A nanobody against a Hemiselmis A/B barrel protein

The nanobody covers a patch of helix and adjoining loop on a stress-response A/B barrel domain-containing protein from Hemiselmis. The patch is largely nonpolar, with a lysine among its aliphatic side chains and prolines.

Target sequence: MPVKHIVLFKFKADAGDDKISAVKDGLLALKPSLPGILDMSFGATFMHDRAQGYTHALVVDLKDKDALTEYAGNADHVAVITNHIKPNLDAPPLAMDYEF

Starting nanobody sequence: QVQLVESGGGLVQAGGSLRLACIASGRTDSLGAMAWFRQAPGKEREFVAAISLSLGVTYYGESVKGRFTISRDNAKNTVYLQMNRLKPEDTAVYFCAADWFEYGKKMKPEDADFWGQGTQVTVSS

A model of the two together, with the target as the first chain:
């Protein structure tokens, strides 16, 4: 069963465009190196009123739950989190996962 | 704002068992992983065990594999470390750690977002 992995981020108001671009580029670069990733997208919300302060979303389509585990532990993925995402976050991320 | 409080440390004879608990309070519904580290005098902080809170996957340091078991109670935001067949070299201050993100591998000290105060475990020969 394929998995939809969805993560919402609250980036700091003063996080510069270059820092957010590094997050995006780092996350999207994972797709060629992890064959379990079926598709990825990352972007800023254009609808702020109902976003509850979240600023960006990552959506990852994964082959199965085993692919999700491999993605979560991937060293390049962890490096993006520690070097680019965490320093720019204003709150913990919100994550949801479902099979489709 | 997450606070971690360890309990269950103490003095035990070699070959004995101890069970540590780490209770998380505050914004705990956002935690992705919890872990145990230990530090003996004059040594660097050593990874002991970790658990991915959503995935349920566990990881162990080589020196404790087969003897220690990490488990969780997400309803109470508590993780446990069951320590069996304790050796004098297991003597250390044991620290609970937590991270907003969950990892599919063992946690490094620099990955932790929150730390507890530590609890002393002393194993006598």
């Amino acid at each position: 069963m394929p998995v939809k992995h969805i993560v919402l981020f609250k980036f700091k108001a003063d996080a510069g465009d270059d820092k957010i671009s590094a997050v995006k580029d780092g996350l999207l670069a994972l797709k060629p190196s992890l064959p379990g990733i079926l598709d990825m997208s990352f972007g800023a919300t254009f609808m702020h009123d109902r976003a509850q302060g979240y600023t960006h979303a990552l959506v990852v389509d994964l082959k199965d739950k085993d692919a999700l585990t491999e993605y979560a532990g991937n060293a390049d993925h962890v490096a993006v989190i520690t070097n680019h995402i965490k320093p720019n976050l204003d709150a913990p991320p919100l994550a949801m996962d479902y099979e489709f | 704002q997450v606070q971690l409080v360890e309990s269950g440390g103490g003095l035990v004879q070699a070959g004995g068992s101890l069970r540590l608990a780490c209770i998380a309070s505050g914004r705990t519904d956002s935690l992705g992983a919890m872990a145990w580290f230990r530090q003996a005098p004059g040594k660097e902080r050593e990874f002991v065990a970790a658990i991915s809170l959503s995935l349920g996957v566990t990881y162990y340091g080589e020196s404790v594999k087969g003897r220690f078991t990490i488990s969780r109670d997400n309803a109470k935001n508590t993780v446990y470390l069951q320590m069996n067949r304790l050796k004098p070299e297991d003597t250390a201050v044991y620290f609970c750690a937590a991270d907003w993100f969950e990892y599919g591998k063992k946690m490094k000290p620099e990955d932790a977002d929150f730390w507890g105060q530590g609890t002393q475990v002393t194993v006598s020969s």

All structures and binding effects here come from computed models of the complex, not from measurement. Residues are numbered sequentially along each chain, without an antibody numbering scheme.

At the start, the binder's CDR3 supplies most of the interface. Its Trp100 lies against target Ala91, Pro92 and Pro93, and its Phe101 against target Ile81, Ile85, Lys86, Leu89 and Pro93. Binder Asp99 and Asp113 form salt bridges with target Lys86.

The first round changes CDR3 glycine 104 to serine, which is predicted to leave an equally good binder. Glycine only grazes target Ala72 and Gly73, and serine finds no lasting contact. Small additions elsewhere, including a hydrogen bond from binder Asp111 to target Thr82, bring no net benefit, so glycine stays.

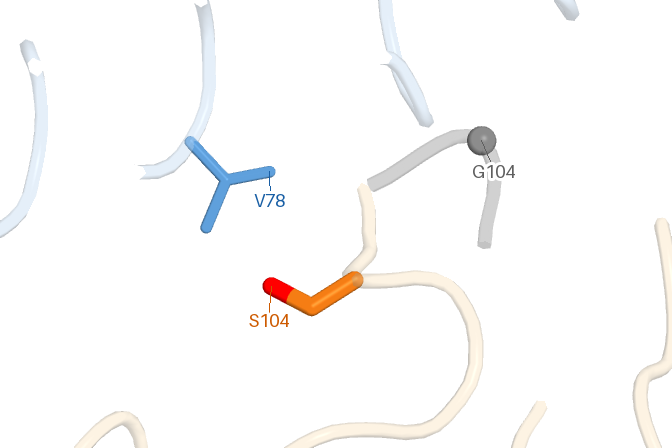
Glycine 104 to serine near target Val78, with the old binder laid onto the new pose (old side chain gray, new orange, target residues blue). Each close-up shows one of several predicted models, with close polar atoms joined by dashes; some don't hold up in repeat predictions, and the text doesn't count them.

The next round takes CDR3 tyrosine 103 to tryptophan, and the prediction, in a word, is neutral. Both rings rest on target Val78, but only tyrosine hydrogen bonds to target Lys86. That bond appears dispensable in this setting. Tyrosine is retained.

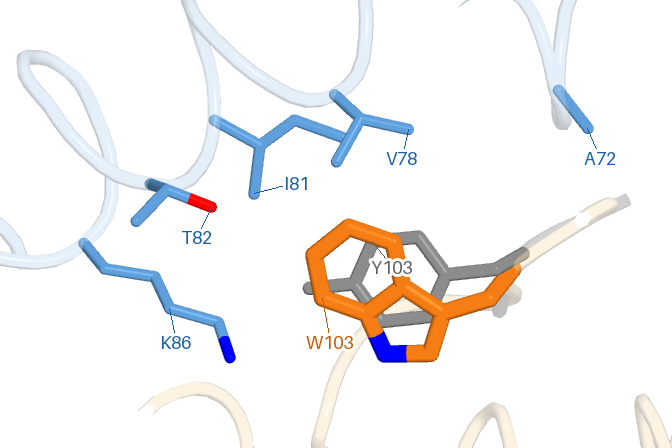
Tyrosine 103 to tryptophan, with target Val78, Ile81 and Lys86.

Changing tyrosine 103 to aspartate reads as a non-event for predicted binding. The short carboxylate gives up both the packing and the hydrogen bond, merely brushing target Ala72 and Val78. The contacts do not explain why this costs so little. Tyrosine again stays.

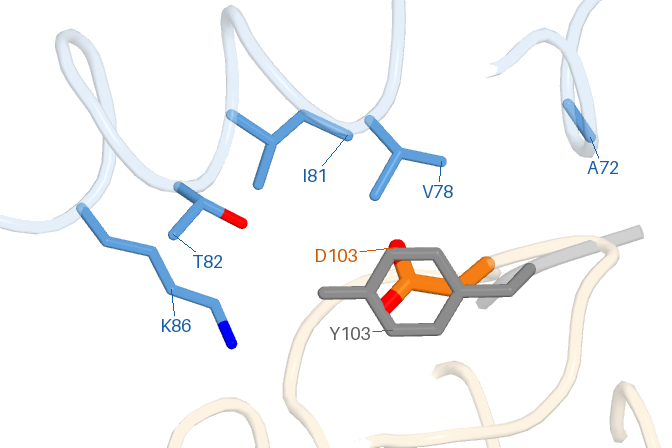
Tyrosine 103 to aspartate, with target Ala72, Val78 and Lys86.

A combined CDR3 round takes aspartate 99 to alanine, glutamate 102 to isoleucine and glycine 104 to leucine. Put simply, the binder is expected to stick less tightly. It cannot be placed reliably on the target, so its new contacts are unknown. Losing the salt bridge to target Lys86 or crowding target Ala72 could each contribute. The set is dropped.

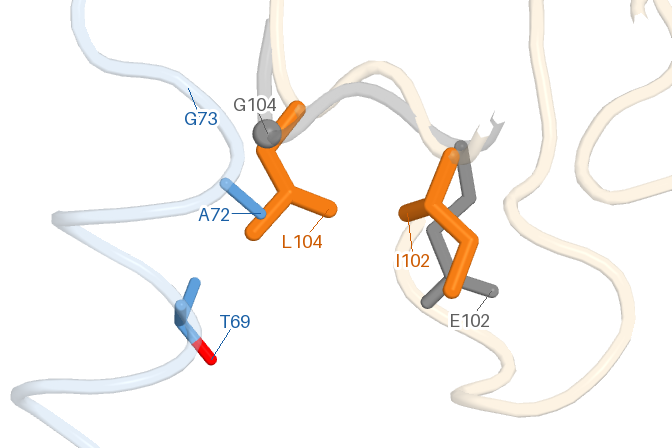
Glycine 104 to leucine and glutamate 102 to isoleucine, laid onto the earlier design's pose beside target Thr69, Ala72 and Gly73.

With CDR2 leucine 55 changed to glycine, predicted binding is diminished. Leucine rests against target Leu68, whereas the variant has no dependable pose. The leucine pair plausibly provides a hydrophobic anchor outside CDR3, though glycine may also loosen the loop. Leucine is kept.

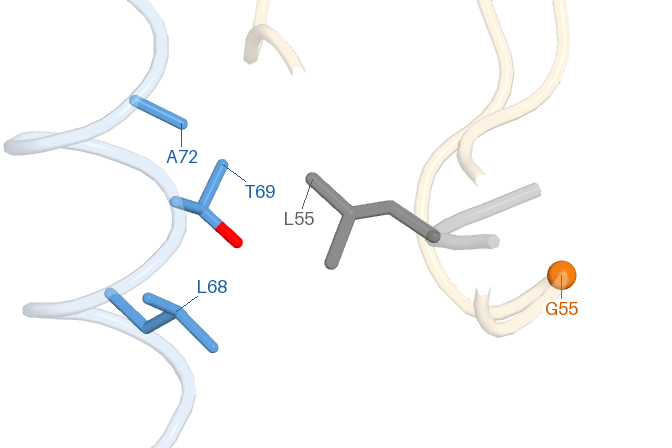
Leucine 55 to glycine, with target Leu68, Thr69 and Ala72.

Changing CDR3 glutamate 102 to arginine leaves a stronger binder in the model. Glutamate hardly reaches target Ala72, while arginine forms a salt bridge with Asp97 on a target strand. A long, positive side chain seems to suit this acidic spot, enough to outweigh binder Lys105 leaving target Val78. This becomes the best design so far.

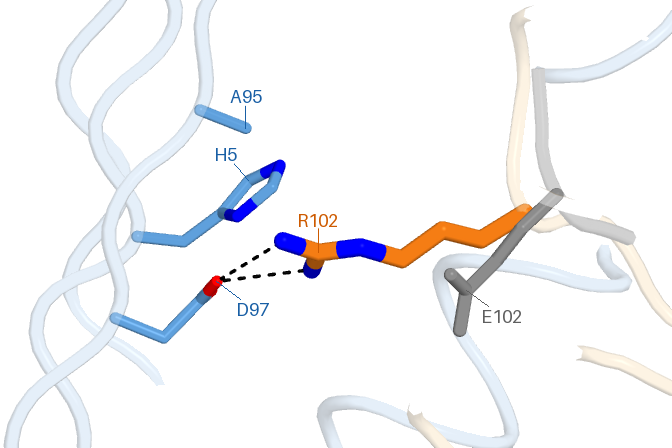
Glutamate 102 to arginine, with target His5, Ala95 and Asp97.

In CDR1, the next round takes serine 30 to isoleucine, and one word sums up the prediction: neutral. Both residues lie against target Pro92, and the larger hydrophobic group finds no further partner. The substitution is not kept.

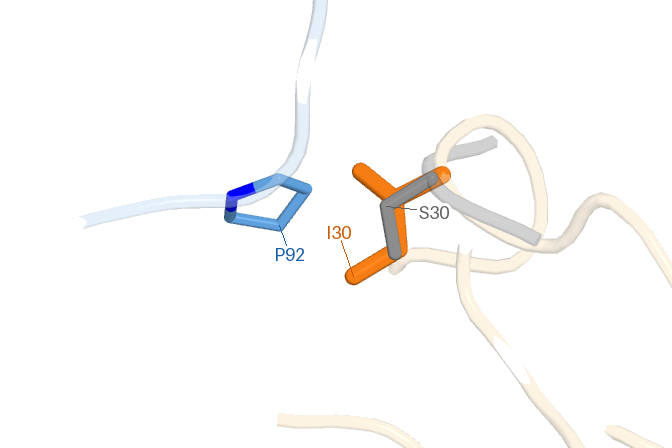
Serine 30 to isoleucine, with target Pro92.

Changing serine 30 to threonine reads as a gain for predicted binding. The partner is still target Pro92, so the contacts alone do not explain it. Threonine may offer the proline ring a methyl group while keeping the hydroxyl that isoleucine lacks. Thr30 joins Arg102 in the best design so far.

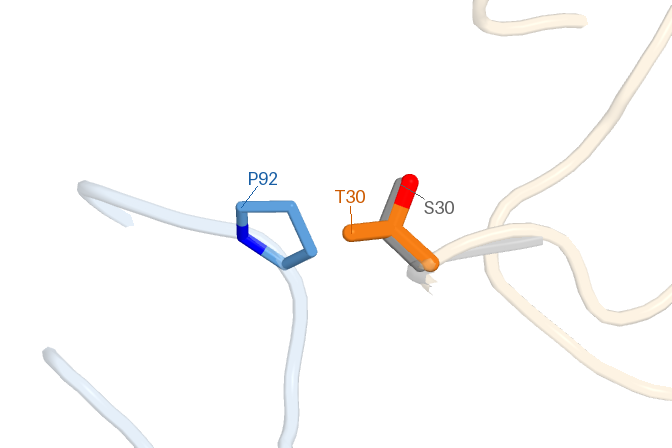
Serine 30 to threonine, with target Pro92.

The next round takes CDR3 aspartate 99 to leucine, phenylalanine 101 to tyrosine and lysine 105 to arginine. In plain terms, the modelled binder holds less tightly. Leucine forfeits the salt bridge to target Lys86, and tyrosine loses phenylalanine's contact with target Leu89. Arginine keeps lysine's current partner, target Ala75, and adds a hydrogen bond to the backbone of target Gly73. Either loss could be responsible, and the set is discarded.

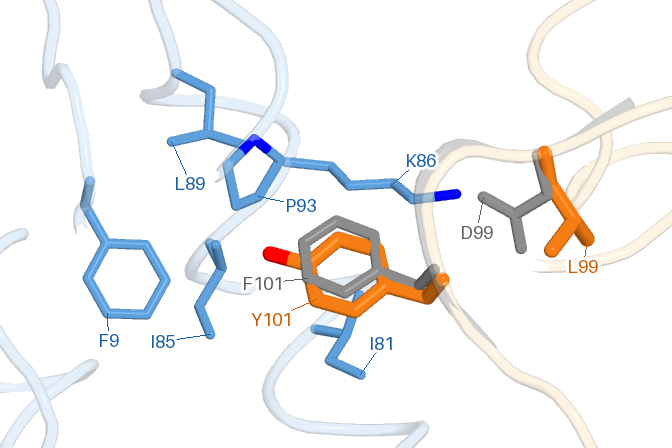
Phenylalanine 101 to tyrosine and aspartate 99 to leucine, with target Ile81, Lys86, Leu89 and Pro93.

Glycine 104 to serine returns, now alongside binder Thr30 and Arg102; predicted binding is preserved. As before, glycine skims target Ala72 and Gly73, and serine's hydroxyl has no steady partner. Glycine remains.

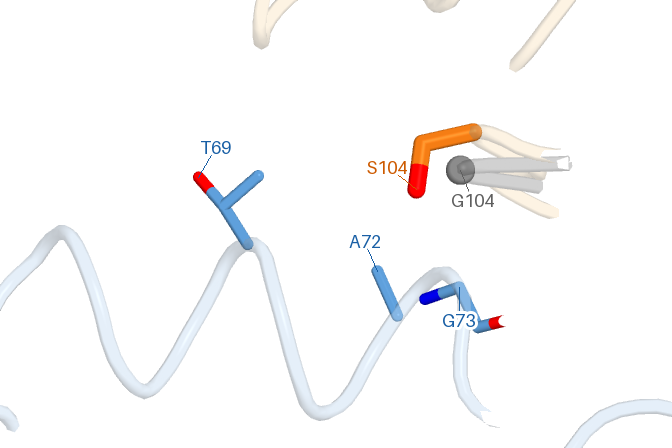
Glycine 104 to serine, with target Thr69, Ala72 and Gly73.

Changing phenylalanine 101 to tryptophan is predicted to leave a weaker binder. The indole keeps the contacts with target Ile81, Lys86, Leu89 and Pro93 and adds Ile85, which phenylalanine no longer reaches at this stage. No lost contact explains the result, but the larger ring may fit this nonpolar site awkwardly. Phenylalanine stays.

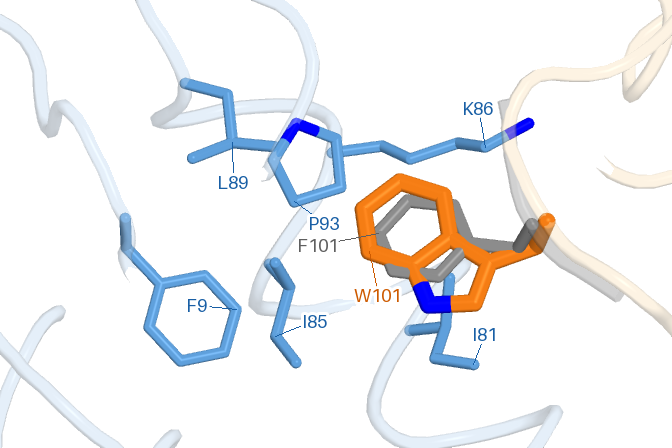
Phenylalanine 101 to tryptophan, with target Ile81, Ile85, Leu89 and Pro93.

For lysine 105 to arginine on its own, the computed verdict is, in a word, neutral. Lysine lies on target Ala75, and arginine spreads over target Gly73 and Val78 as well. The charge is unchanged, and the broader contact apparently adds little. Lysine is retained.

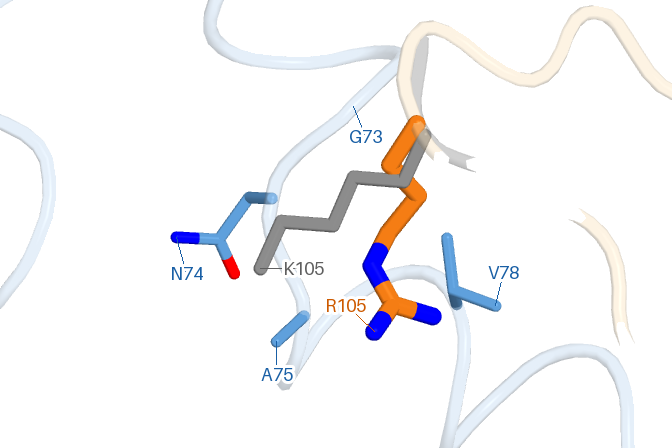
Lysine 105 to arginine, with target Gly73, Ala75 and Val78.

Another CDR3 round takes arginine 102 to glutamate, glycine 104 to serine and lysine 106 to glutamate, and amounts to a loss for predicted binding. The salt bridge to target Asp97 disappears, serine only skims target Thr69, Ala72 and Gly73, and position 106 has no stable contact before or after. The broken bridge is a likely cause, although the two charge reversals are not separated here. None is kept.

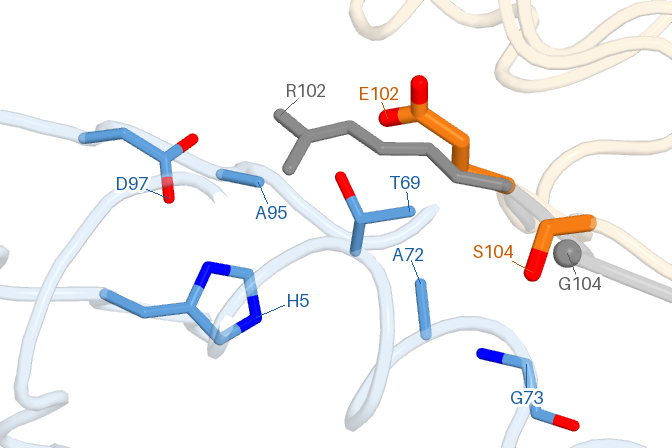
Arginine 102 to glutamate and glycine 104 to serine, with target Thr69, Ala72 and Asp97.

The next round takes aspartate 99 to serine, glycine 104 to serine and lysine 105 to arginine. Put simply, the binder is predicted to stick more tightly. Position 99 gives up its salt bridge to target Lys86, but binder Ser104 now settles against target Thr69 and Ala72, hydrogen bonding to the backbone of the first and pairing backbone to backbone with the second. Binder Arg105 lies on target Val78 instead of Ala75, while the binder's Phe101 regains target Ile85 and its Tyr103 bonds to target Lys86 again.

Since Ser104 and Arg105 are each neutral alone and Ser99 is never tried alone, the gain belongs to the set, which may reseat the loop against the helix. All three enter the best design so far.

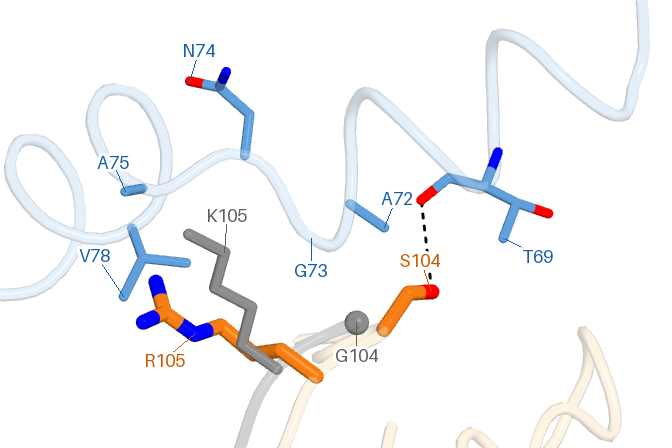
Glycine 104 to serine and lysine 105 to arginine, with target Thr69, Ala72 and Val78.

With serine 104 changed to glutamine, predicted binding is greatly diminished. Glutamine touches target Thr69, Ala72 and Gly73 but loses serine's hydrogen bonds, and binder Leu55 parts from target Leu68. The longer side chain probably props the surfaces apart. Serine stays.

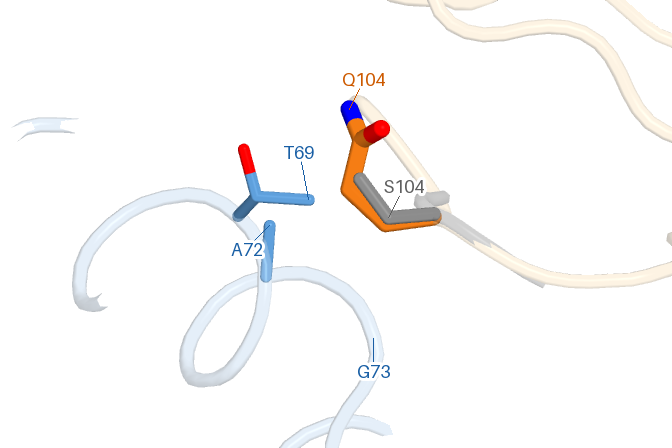
Serine 104 to glutamine, with target Thr69, Ala72 and Gly73.

Changing phenylalanine 101 to serine leaves a far weaker binder in the model. Of the ring's target partners only Ile81 remains, and binder Ser104 loses part of its hold on the helix. New hydrogen bonds elsewhere, to target Gly73, Thr82 and Lys86, apparently cannot replace the buried nonpolar surface. Phenylalanine is kept.

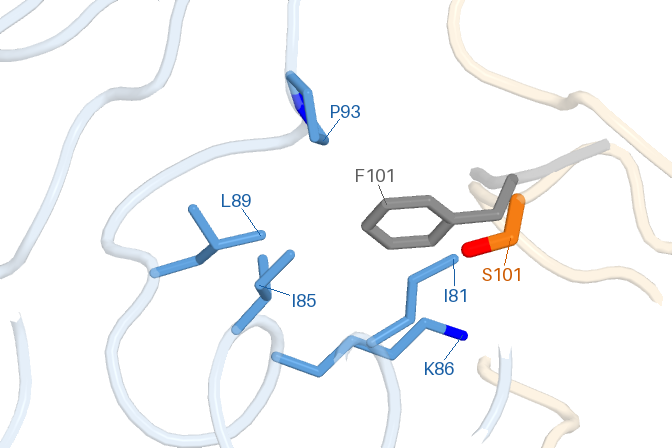
Phenylalanine 101 to serine, with target Ile81, Ile85, Leu89 and Pro93.

For tyrosine 103 to isoleucine, the prediction is, in short, much worse. Isoleucine only grazes target Ala72, abandoning target Val78 and Lys86, and binder Ser104 loses its backbone bond to that alanine. Because aspartate sheds the same tyrosine contacts harmlessly in the starting design, the reseated loop may depend more on tyrosine, or may tolerate a beta-branched residue poorly. Tyrosine remains.

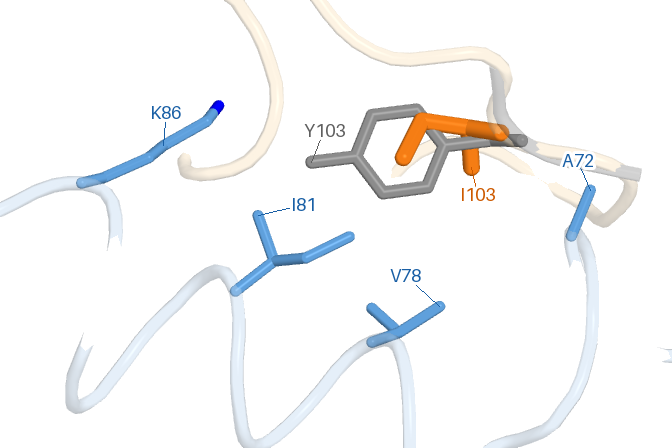
Tyrosine 103 to isoleucine, with target Ala72, Val78 and Lys86.

The best design overall carries serine 30 to threonine, aspartate 99 to serine, glutamate 102 to arginine, glycine 104 to serine and lysine 105 to arginine. It is predicted to bind far better than the starting nanobody, and its interface is modelled with confidence.

Final nanobody sequence: QVQLVESGGGLVQAGGSLRLACIASGRTDTLGAMAWFRQAPGKEREFVAAISLSLGVTYYGESVKGRFTISRDNAKNTVYLQMNRLKPEDTAVYFCAASWFRYSRKMKPEDADFWGQGTQVTVSS

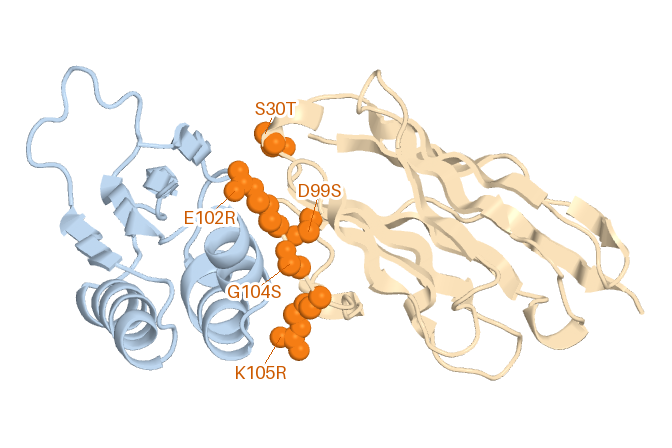
The whole final complex, with the target pale blue, the binder pale orange and side chains that differ from the start as orange spheres.

Against this target, the predictions favor a binder with phenylalanine at 101, seated among target Ile81, Ile85, Leu89 and Pro93, and arginine at 102, paired with target Asp97. They favor a small serine at 104 that bonds to the helix backbone, a benefit seen only together with binder Ser99 and Arg105. In that setting tyrosine suits 103, spanning target Val78 and Lys86. Outside CDR3, leucine at 55 covers target Leu68, and threonine at 30 suits target Pro92. Binder Trp100 on the proline-bearing loop, and binder Asp111 and Asp113 at target Lys86, also carry the interface, though they are never varied.

The predictions disfavor shrinking or enlarging the ring at binder position 101, an acid at 102, isoleucine at 103, a long side chain at 104 and glycine at 55. Extra contacts alone are a poor guide, since the favored side chains appear to match their sites in size and charge while letting the loop lie close to the helix.